# Recognition of a Streptomyces STAS domain by a helical minibinder

The site on this STAS domain-containing protein from Streptomyces poses a mixed chemical problem. Its helices and adjoining loops present leucine, isoleucine and threonine side chains interspersed with arginines, so a partner has to cover a largely nonpolar surface while accommodating positive charge.

The target sequence is: MTLFSEATRLESPPVSGQEARVSISVHNAPGGPVVSVAGELDLSTAAHLRVVLLKATEACPAGCGITLDLSGVTFCDCTGLQVLLRARQWALHDHHPLAVTTSSPRVDRLLEITRTAPLFTPAG

The starting binder, 67 residues long, is: PEELLRAFERRVRRADDEDEIEDALEDFVDAVYRRARGYESEEEIEEIILRALDMSPDAIREIAARN

A model of the two together, with the target as the first chain:
Amino acid sequence: MTLFSEATRLESPPVSGQEARVSISVHNAPGGPVVSVAGELDLSTAAHLRVVLLKATEACPAGCGITLDLSGVTFCDCTGLQVLLRARQWALHDHHPLAVTTSSPRVDRLLEITRTAPLFTPAG
Amino acid sequence: PEELLRAFERRVRRADDEDEIEDALEDFVDAVYRRARGYESEEEIEEIILRALDMSPDAIREIAARN
Repeated sequence: MTLFSEATRLESPPVSGQEARVSISVHNAPGGPVVSVAGELDLSTAAHLRVVLLKATEACPAGCGITLDLSGVTFCDCTGLQVLLRARQWALHDHHPLAVTTSSPRVDRLLEITRTAPLFTPAG
Repeated sequence: PEELLRAFERRVRRADDEDEIEDALEDFVDAVYRRARGYESEEEIEEIILRALDMSPDAIREIAARN
């Protein structure tokens, strides 16, 4: 079972004043689509991120690389990391490498402690 | 790694906040690398991490509900 599949369960529990709020957008750049995530990156983000990634792939040549800009992420926990890893797997299955060119201290910490940062590094 | 995953699961169940889950995850990853001695492939690393992360969502939701 994956985090993207968990998007079909009931909505998050009633708001306790900090339910995840996130803004995800895509814009086209010379190197390919750039997907920007701002706000809280956690389990609730998975479905939204998948939708935006799908839109990004529709607007670019087959096999194009997708860049994640995570500099606007203000909160990220272990479920947010899981969302990123599953998004990477999904994008690669569809033949779109996923890279992070800008991140935040919270995301960087999680990538460092899990040693998964190389998975998101652009091929050099 | 099954023994390490079970130890990780026990720590996650006892965690009082997300920082404790992150600490458990860091210790788990360090223990995996210490035992593997650096021959893990990219796919193996991702698989091991995802297995550990799959144990976290219920605990994180429970912590959020308390706060």

All structures and binding outcomes here are computed, not measured. The binder meets the target through its second and third helices. Each variant is built on the running best, initially the starting design, and compared with it. Replaced residues always belong to the binder, and the residues they contact belong to the target.

1. The first variant combines E26->I and D30->S in helix 2, where E26 rests against target I113 and D30 forms a salt bridge with R115. Swapped into the running best, the pair is predicted to impair binding severely. No reliable bound arrangement emerges. Removing two carboxylates beside an arginine-rich surface may be costly, but the two effects cannot be separated.

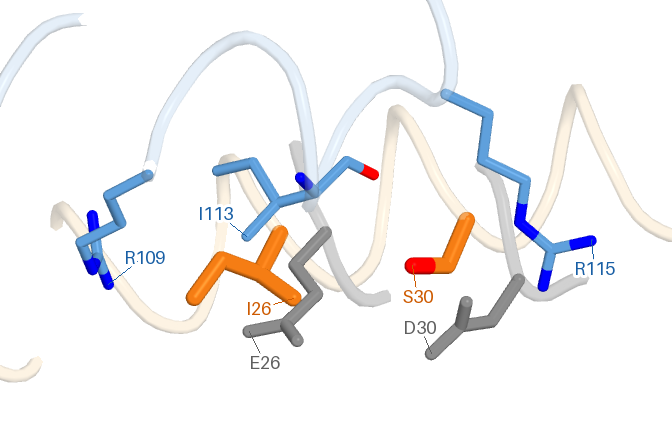
E26->I and D30->S overlaid on the earlier pose, with old side chains gray, new ones orange, and target R109, I113 and R115 blue. Dashes in these pictures mark polar contacts in a single prediction; some don't hold up in repeat predictions, and the text doesn't count them.

2. E26->R reverses the charge beside target I113, while A64->M lengthens a helix 3 residue with no steady contact. This variant is predicted to leave the binder about as able to bind. R26 still lies against I113, despite the like charge of R109 nearby, and M64 reaches F75. Position 26 apparently need not be acidic, though the two changes could offset each other.

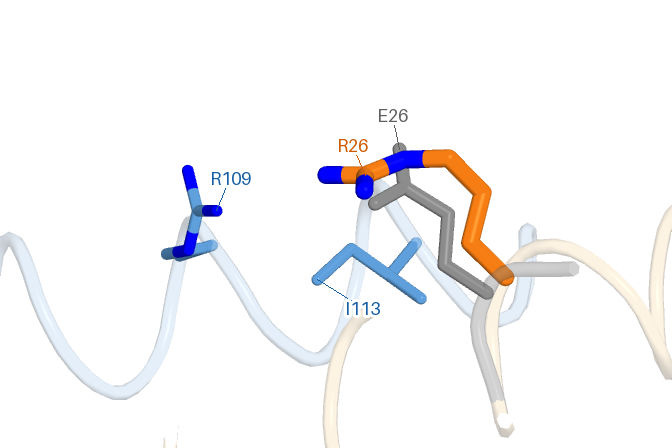
E26->R beside target R109 and I113.

3. E22->A is paired with R61->W. E22 forms salt bridges with target R106 and R109 and touches L110 and I113, whereas R61 only grazes L43. As modeled, the replacements appear to weaken binding greatly, and the binder has no dependable placement. Alanine cannot supply the charge or reach of glutamate, although the bulky tryptophan may also contribute.

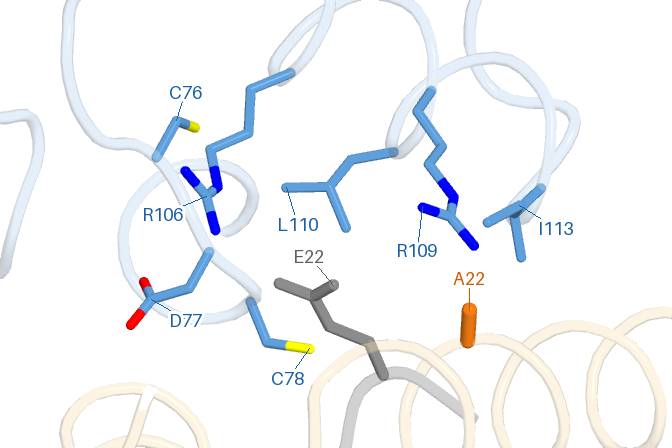
E22->A near target R106, R109, L110 and I113.

4. E26->I returns with Y33->N, altering the residues that lie against target I113 and R115, respectively. In the prediction, this variant looks like a much worse binder than the running best. Again the complex is poorly defined. Isoleucine, shared with variant 1, may suit this helical position badly, but asparagine also removes an aromatic ring from the interface.

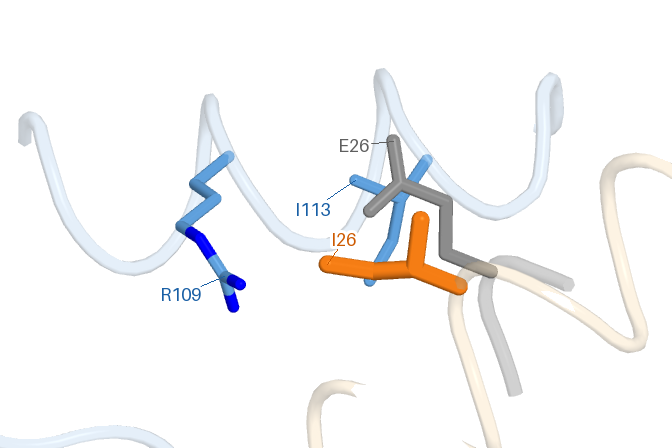
E26->I overlaid on the earlier pose, with target R109 and I113.

5. P57->V replaces a helix 3 proline that only brushes target L43, T79 and Q82. The change boosts predicted binding greatly, and the variant becomes the running best. V57 settles against T79 and Q82, while binder S56 gains contact with C78 and R61 with L43; binder E46 loses its contact with Q89. Valine restores the backbone NH that proline lacks, which probably helps this stretch of helix seat its side chains.

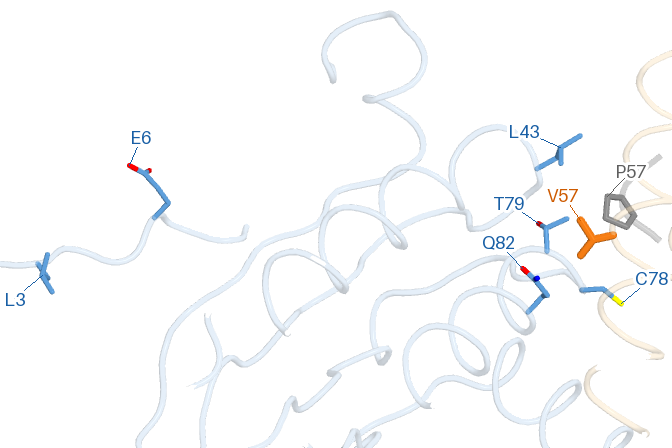
P57->V among target L43, C78, T79 and Q82.

6. Y33->F removes the hydroxyl from the ring lying against target R115. The binder is expected to bind about as well as before. F33 keeps the contact, suggesting that the hydroxyl adds little.

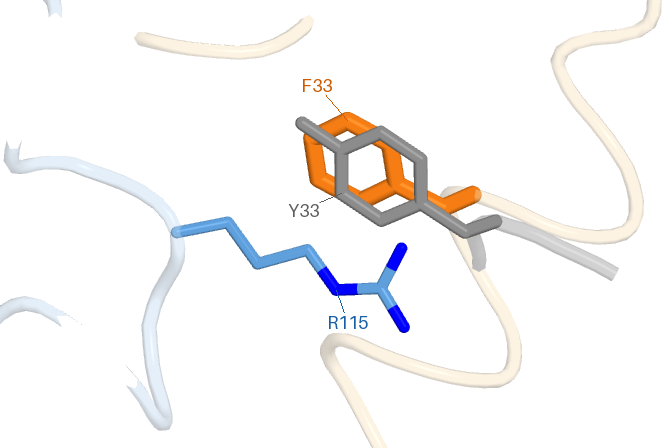
Y33->F beside target R115.

7. Y33->K substitutes a flexible, positively charged chain for the same ring beside target R115. The replacement appears in the model to impair binding sharply. K33 still touches R115, so proximity alone is insufficient. The likely explanation is that a surface compatible with arginine has given way to a charge that repels it.

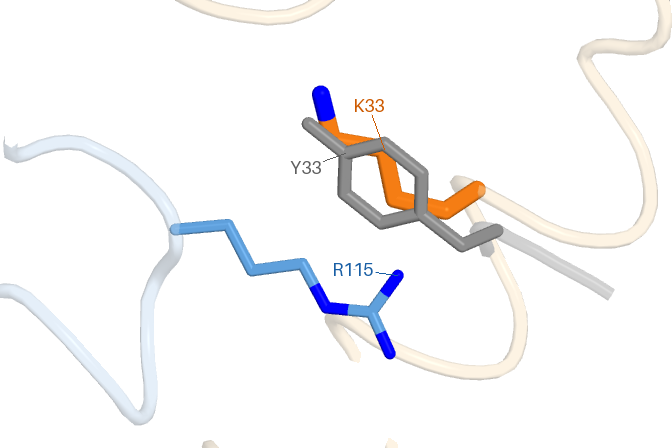
Y33->K beside target R115.

8. I45->H and A64->R both fall in helix 3, where I45 has no steady contact and A64 now skims target L43. The variant looks like a better binder in the model and becomes the running best. H45 lies against R115 and hydrogen-bonds to the backbone of T114 and R115, while R64 reaches L43. Binder E42 picks up contact with L119, and E47 loses a hydrogen bond to Q89. Both replacements engage the target more closely, so either may account for the gain.

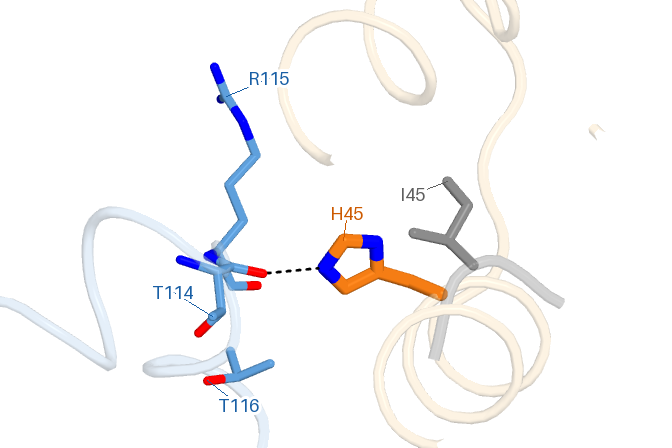
I45->H near target T114, R115 and T116.

9. S56->Q enlarges a residue touching target C78, and I60->V shortens one touching L43 and T79. Together they are predicted to reduce binding heavily. Q56 retains C78, but V60 merely grazes D77, and binder V57 loses both T79 and Q82. A new salt bridge from binder R64 to D77 does not compensate. The close fit in this region seems to be disturbed, by added bulk, lost reach or both.

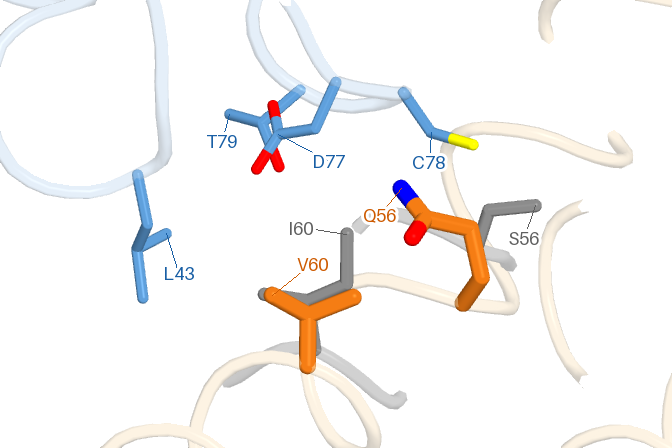
S56->Q and I60->V near target L43, D77, C78 and T79.

10. E26->K accompanies Y33->M. In the running best, E26 pairs with target R109 and touches I113, while Y33 lies against R115. Predicted binding is essentially unchanged. K26 gives up the salt bridge but keeps I113, M33 keeps R115, and binder I49 gains T114. An unbranched chain may be enough at 26, and an uncharged, nonpolar chain seems able to stand in for the ring at 33.

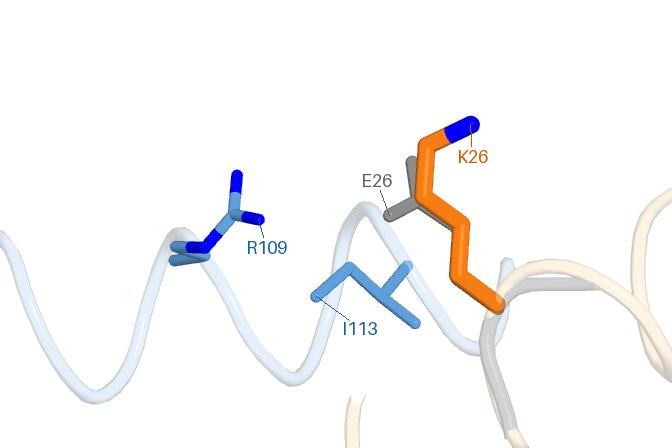
E26->K beside target R109 and I113.

11. E42->Q and I49->M alter helix 3 residues touching target L119 and T116, respectively. As modeled, they appear to leave binding unaffected. Q42 retains L119, and M49 shifts to T114. The salt bridge from binder D30 to R115 also disappears, suggesting that it is not indispensable.

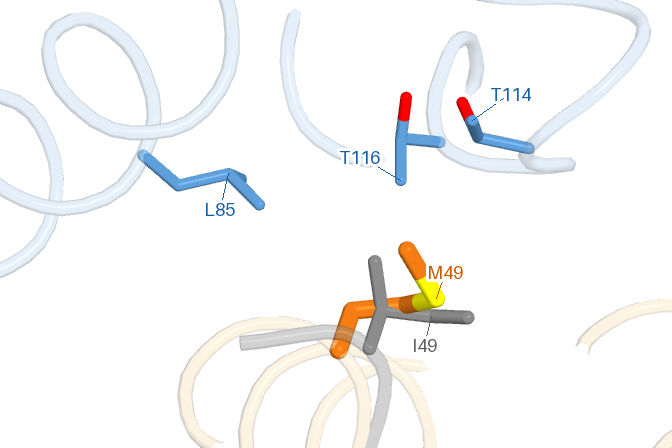
I49->M near target L85, T114 and T116.

12. E46->T is combined with I49->M. E46 forms a salt bridge with target R88 and touches Q89 and L119, while I49 meets T116. The modeled variant looks neither better nor worse than the running best. T46 hydrogen-bonds to R88 and contacts L85 and Q89, and M49 spans T114 and T116. Binder H45, however, trades its backbone hydrogen bonds and R115 contact for L119. Gains and losses may roughly cancel.

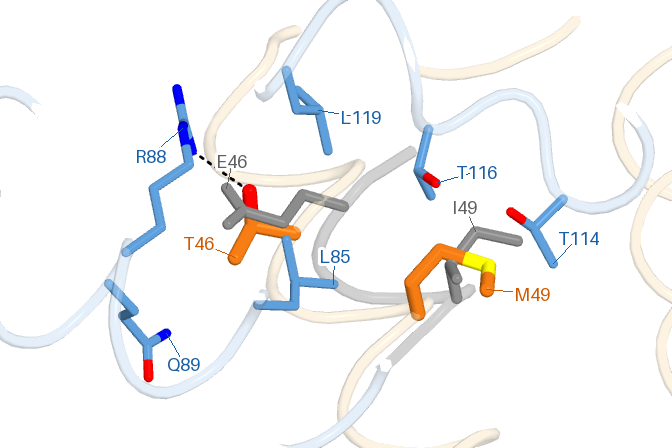
E46->T and I49->M near target L85, R88, Q89, T114, T116 and L119.

13. E22->H and L25->A change neighbors on helix 2. E22 pairs with target R106 and touches L110 and I113; L25 rests on T114. Introduced into the running best, they cause a large fall in predicted binding. H22 now meets D77, A25 has no steady partner, and binder E26 and V29 lose R109 and R115, respectively. Helix 2 seems to shift, plausibly through loss of the acid, the leucine's bulk or both.

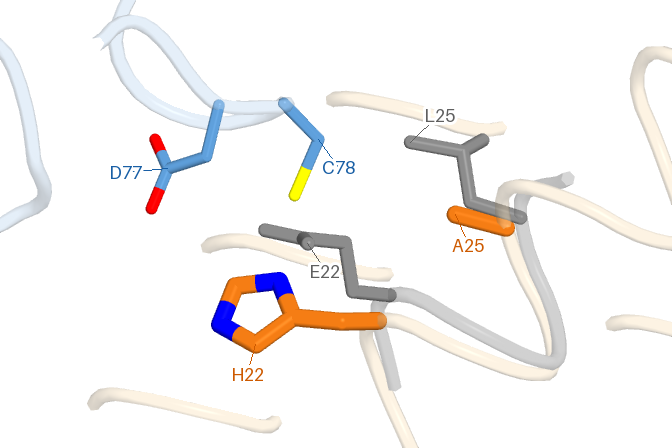
E22->H and L25->A with target D77 and C78, the old binder overlaid on the new pose.

14. E46->T is now paired with I49->V, again changing the residue that meets target R88, Q89 and L119 and the one that meets T116. This variant is predicted to bind better and becomes the running best. T46 keeps only Q89, and binder E22 loses I113, but V49 touches L85, T114 and T116 together. Variant 12 differs only in having methionine at 49, so valine is favored when threonine occupies 46. Its compact shape probably lets the helix nestle among these three target residues.

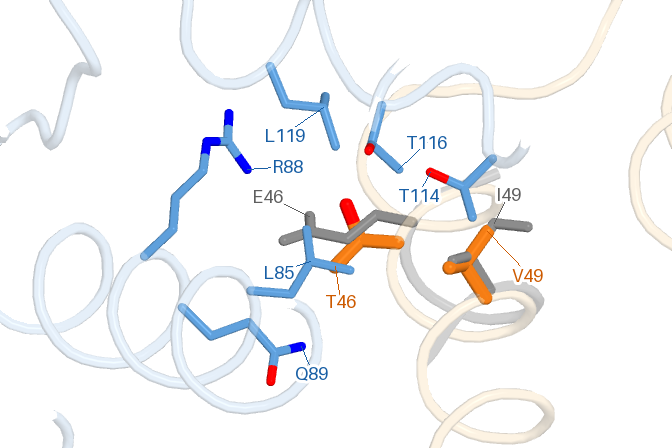
E46->T and I49->V near target L85, R88, Q89, T114, T116 and L119.

15. L50->Y replaces a helix 3 leucine lying across target L85, R86 and Q89. In the model, this appears to impair binding greatly. Y50 hydrogen-bonds to the L85 backbone and retains L85 and Q89, but loses R86. Binder V49 loses L85 and T114, and S56 loses C78, although T46 gains L119 and I60 gains T79. The larger ring probably displaces the helix, costing more in fit than a hydrogen bond returns.

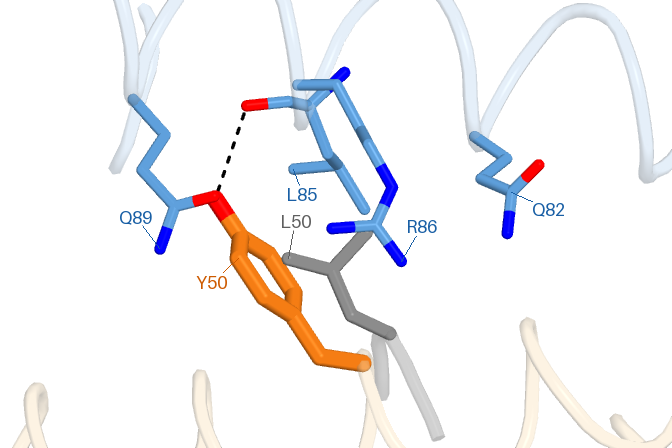
L50->Y among target Q82, L85, R86 and Q89.

16. E18->N removes a helix 2 charge close to the like-charged target D77. E42->F replaces a residue that now pairs with R88 and touches L119. The modeled variant looks about equal to the running best. N18 grazes F75 and D77, and F42 lies against P118 and L119. Relieved repulsion and added nonpolar contact may balance the lost salt bridge, or both positions may matter little.

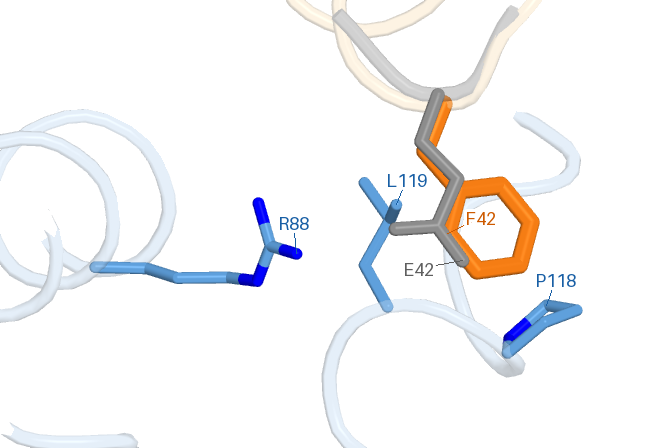
E42->F near target R88, P118 and L119.

17. Y33->I changes the ring against target R115, and L50->W changes the leucine against L85, R86 and Q89. The pair is computed to weaken binding drastically, with no credible docked arrangement. Crowding by tryptophan would agree with the tyrosine result at 50, but a contribution from I33 cannot be excluded.

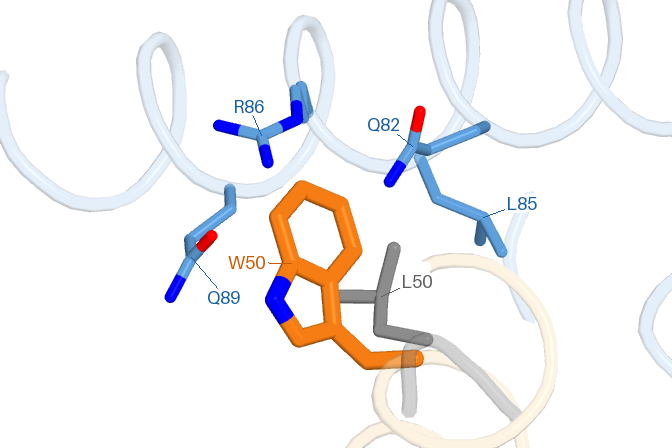
L50->W among target Q82, L85, R86 and Q89.

18. E26->Q and E42->H replace the glutamates paired with target R109 and R88, which also touch I113 and L119, respectively. The binder is expected to be just as able to bind. Both salt bridges vanish, both nonpolar contacts persist, and binder L50 gains Q82. These two ion pairs probably contribute little net stabilization, as is common where water competes for the charges.

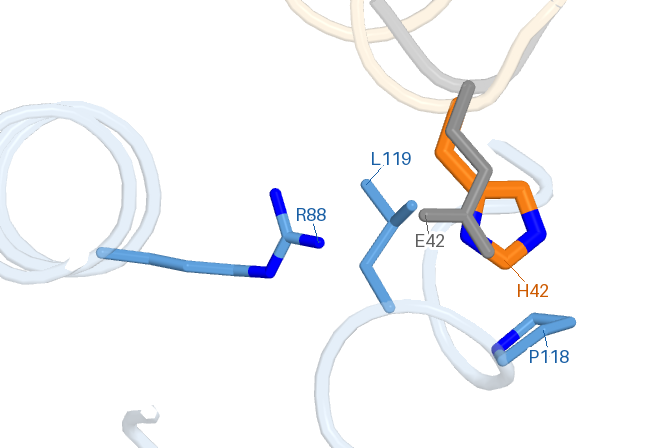
E42->H near target R88, P118 and L119.

19. V49->D and L50->I alter adjacent residues, the first touching target L85, T114 and T116, the second L85, R86 and Q89. The modeled pair appears to impair binding severely, and the binder's position becomes uncertain. Burying a carboxylate among leucine and threonines is a likely penalty, though isoleucine's different branching may also spoil the fit.

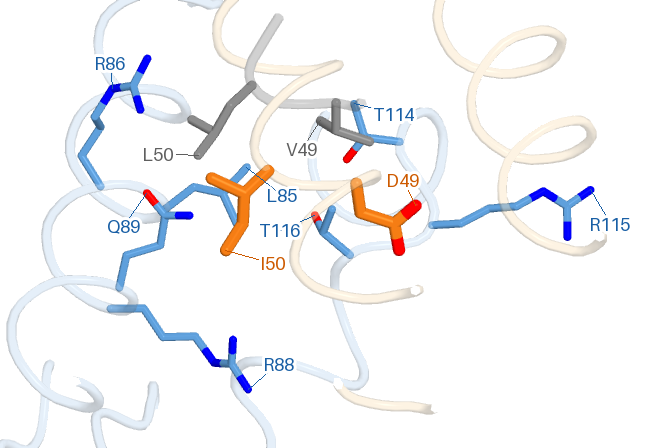
V49->D and L50->I overlaid on the earlier pose, near target L85, R86, Q89, T114 and T116.

The best design overall is variant 14, which carries I45->H, E46->T, I49->V, P57->V and A64->R. Its interface is modeled with confidence, and its predicted binding is far better than that of the starting design.

Its sequence is: PEELLRAFERRVRRADDEDEIEDALEDFVDAVYRRARGYESEEEHTEIVLRALDMSVDAIREIRARN

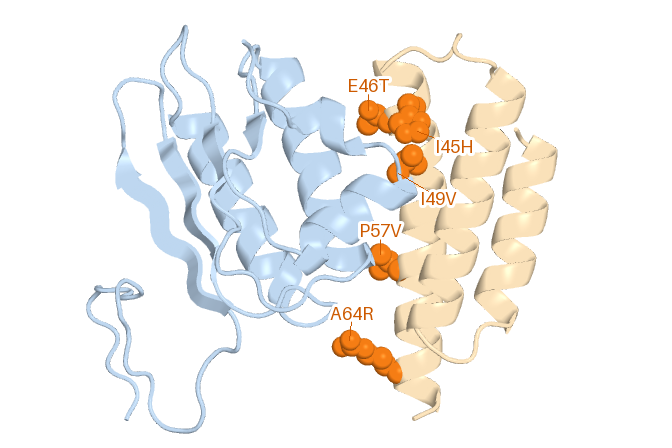
The final complex, with the target pale blue, the binder pale orange and side chains that differ from the start shown as orange spheres.

The predictions favor a closely fitted, largely nonpolar face on binder helix 3. Valine at 49, with threonine at 46, fits among target L85, T114 and T116. Leucine at 50 lies across L85, R86 and Q89, and valine in place of proline at 57 meets T79 and Q82. Binder L53, never varied, covers C78, L81 and Q82 between them. H45 and R64 are favored as a pair, reaching the target backbone at T114 and R115 and the side chain of L43.

On binder helix 2, the predictions favor an aromatic residue or methionine at 33, against target R115. Keeping binder E22 and L25, like S56 and I60 on helix 3, is prudent, although each was changed only alongside another residue. Binder positions 18, 26 and 42 tolerate loss of their negative charge. The clearest things to avoid are lysine at 33, tyrosine at 50 and proline at 57, while tryptophan at 50, aspartate at 49 and isoleucine at 26 are suspect from paired replacements. Despite the target's many arginines, the modeled interface seems to depend more on fit than on added salt bridges.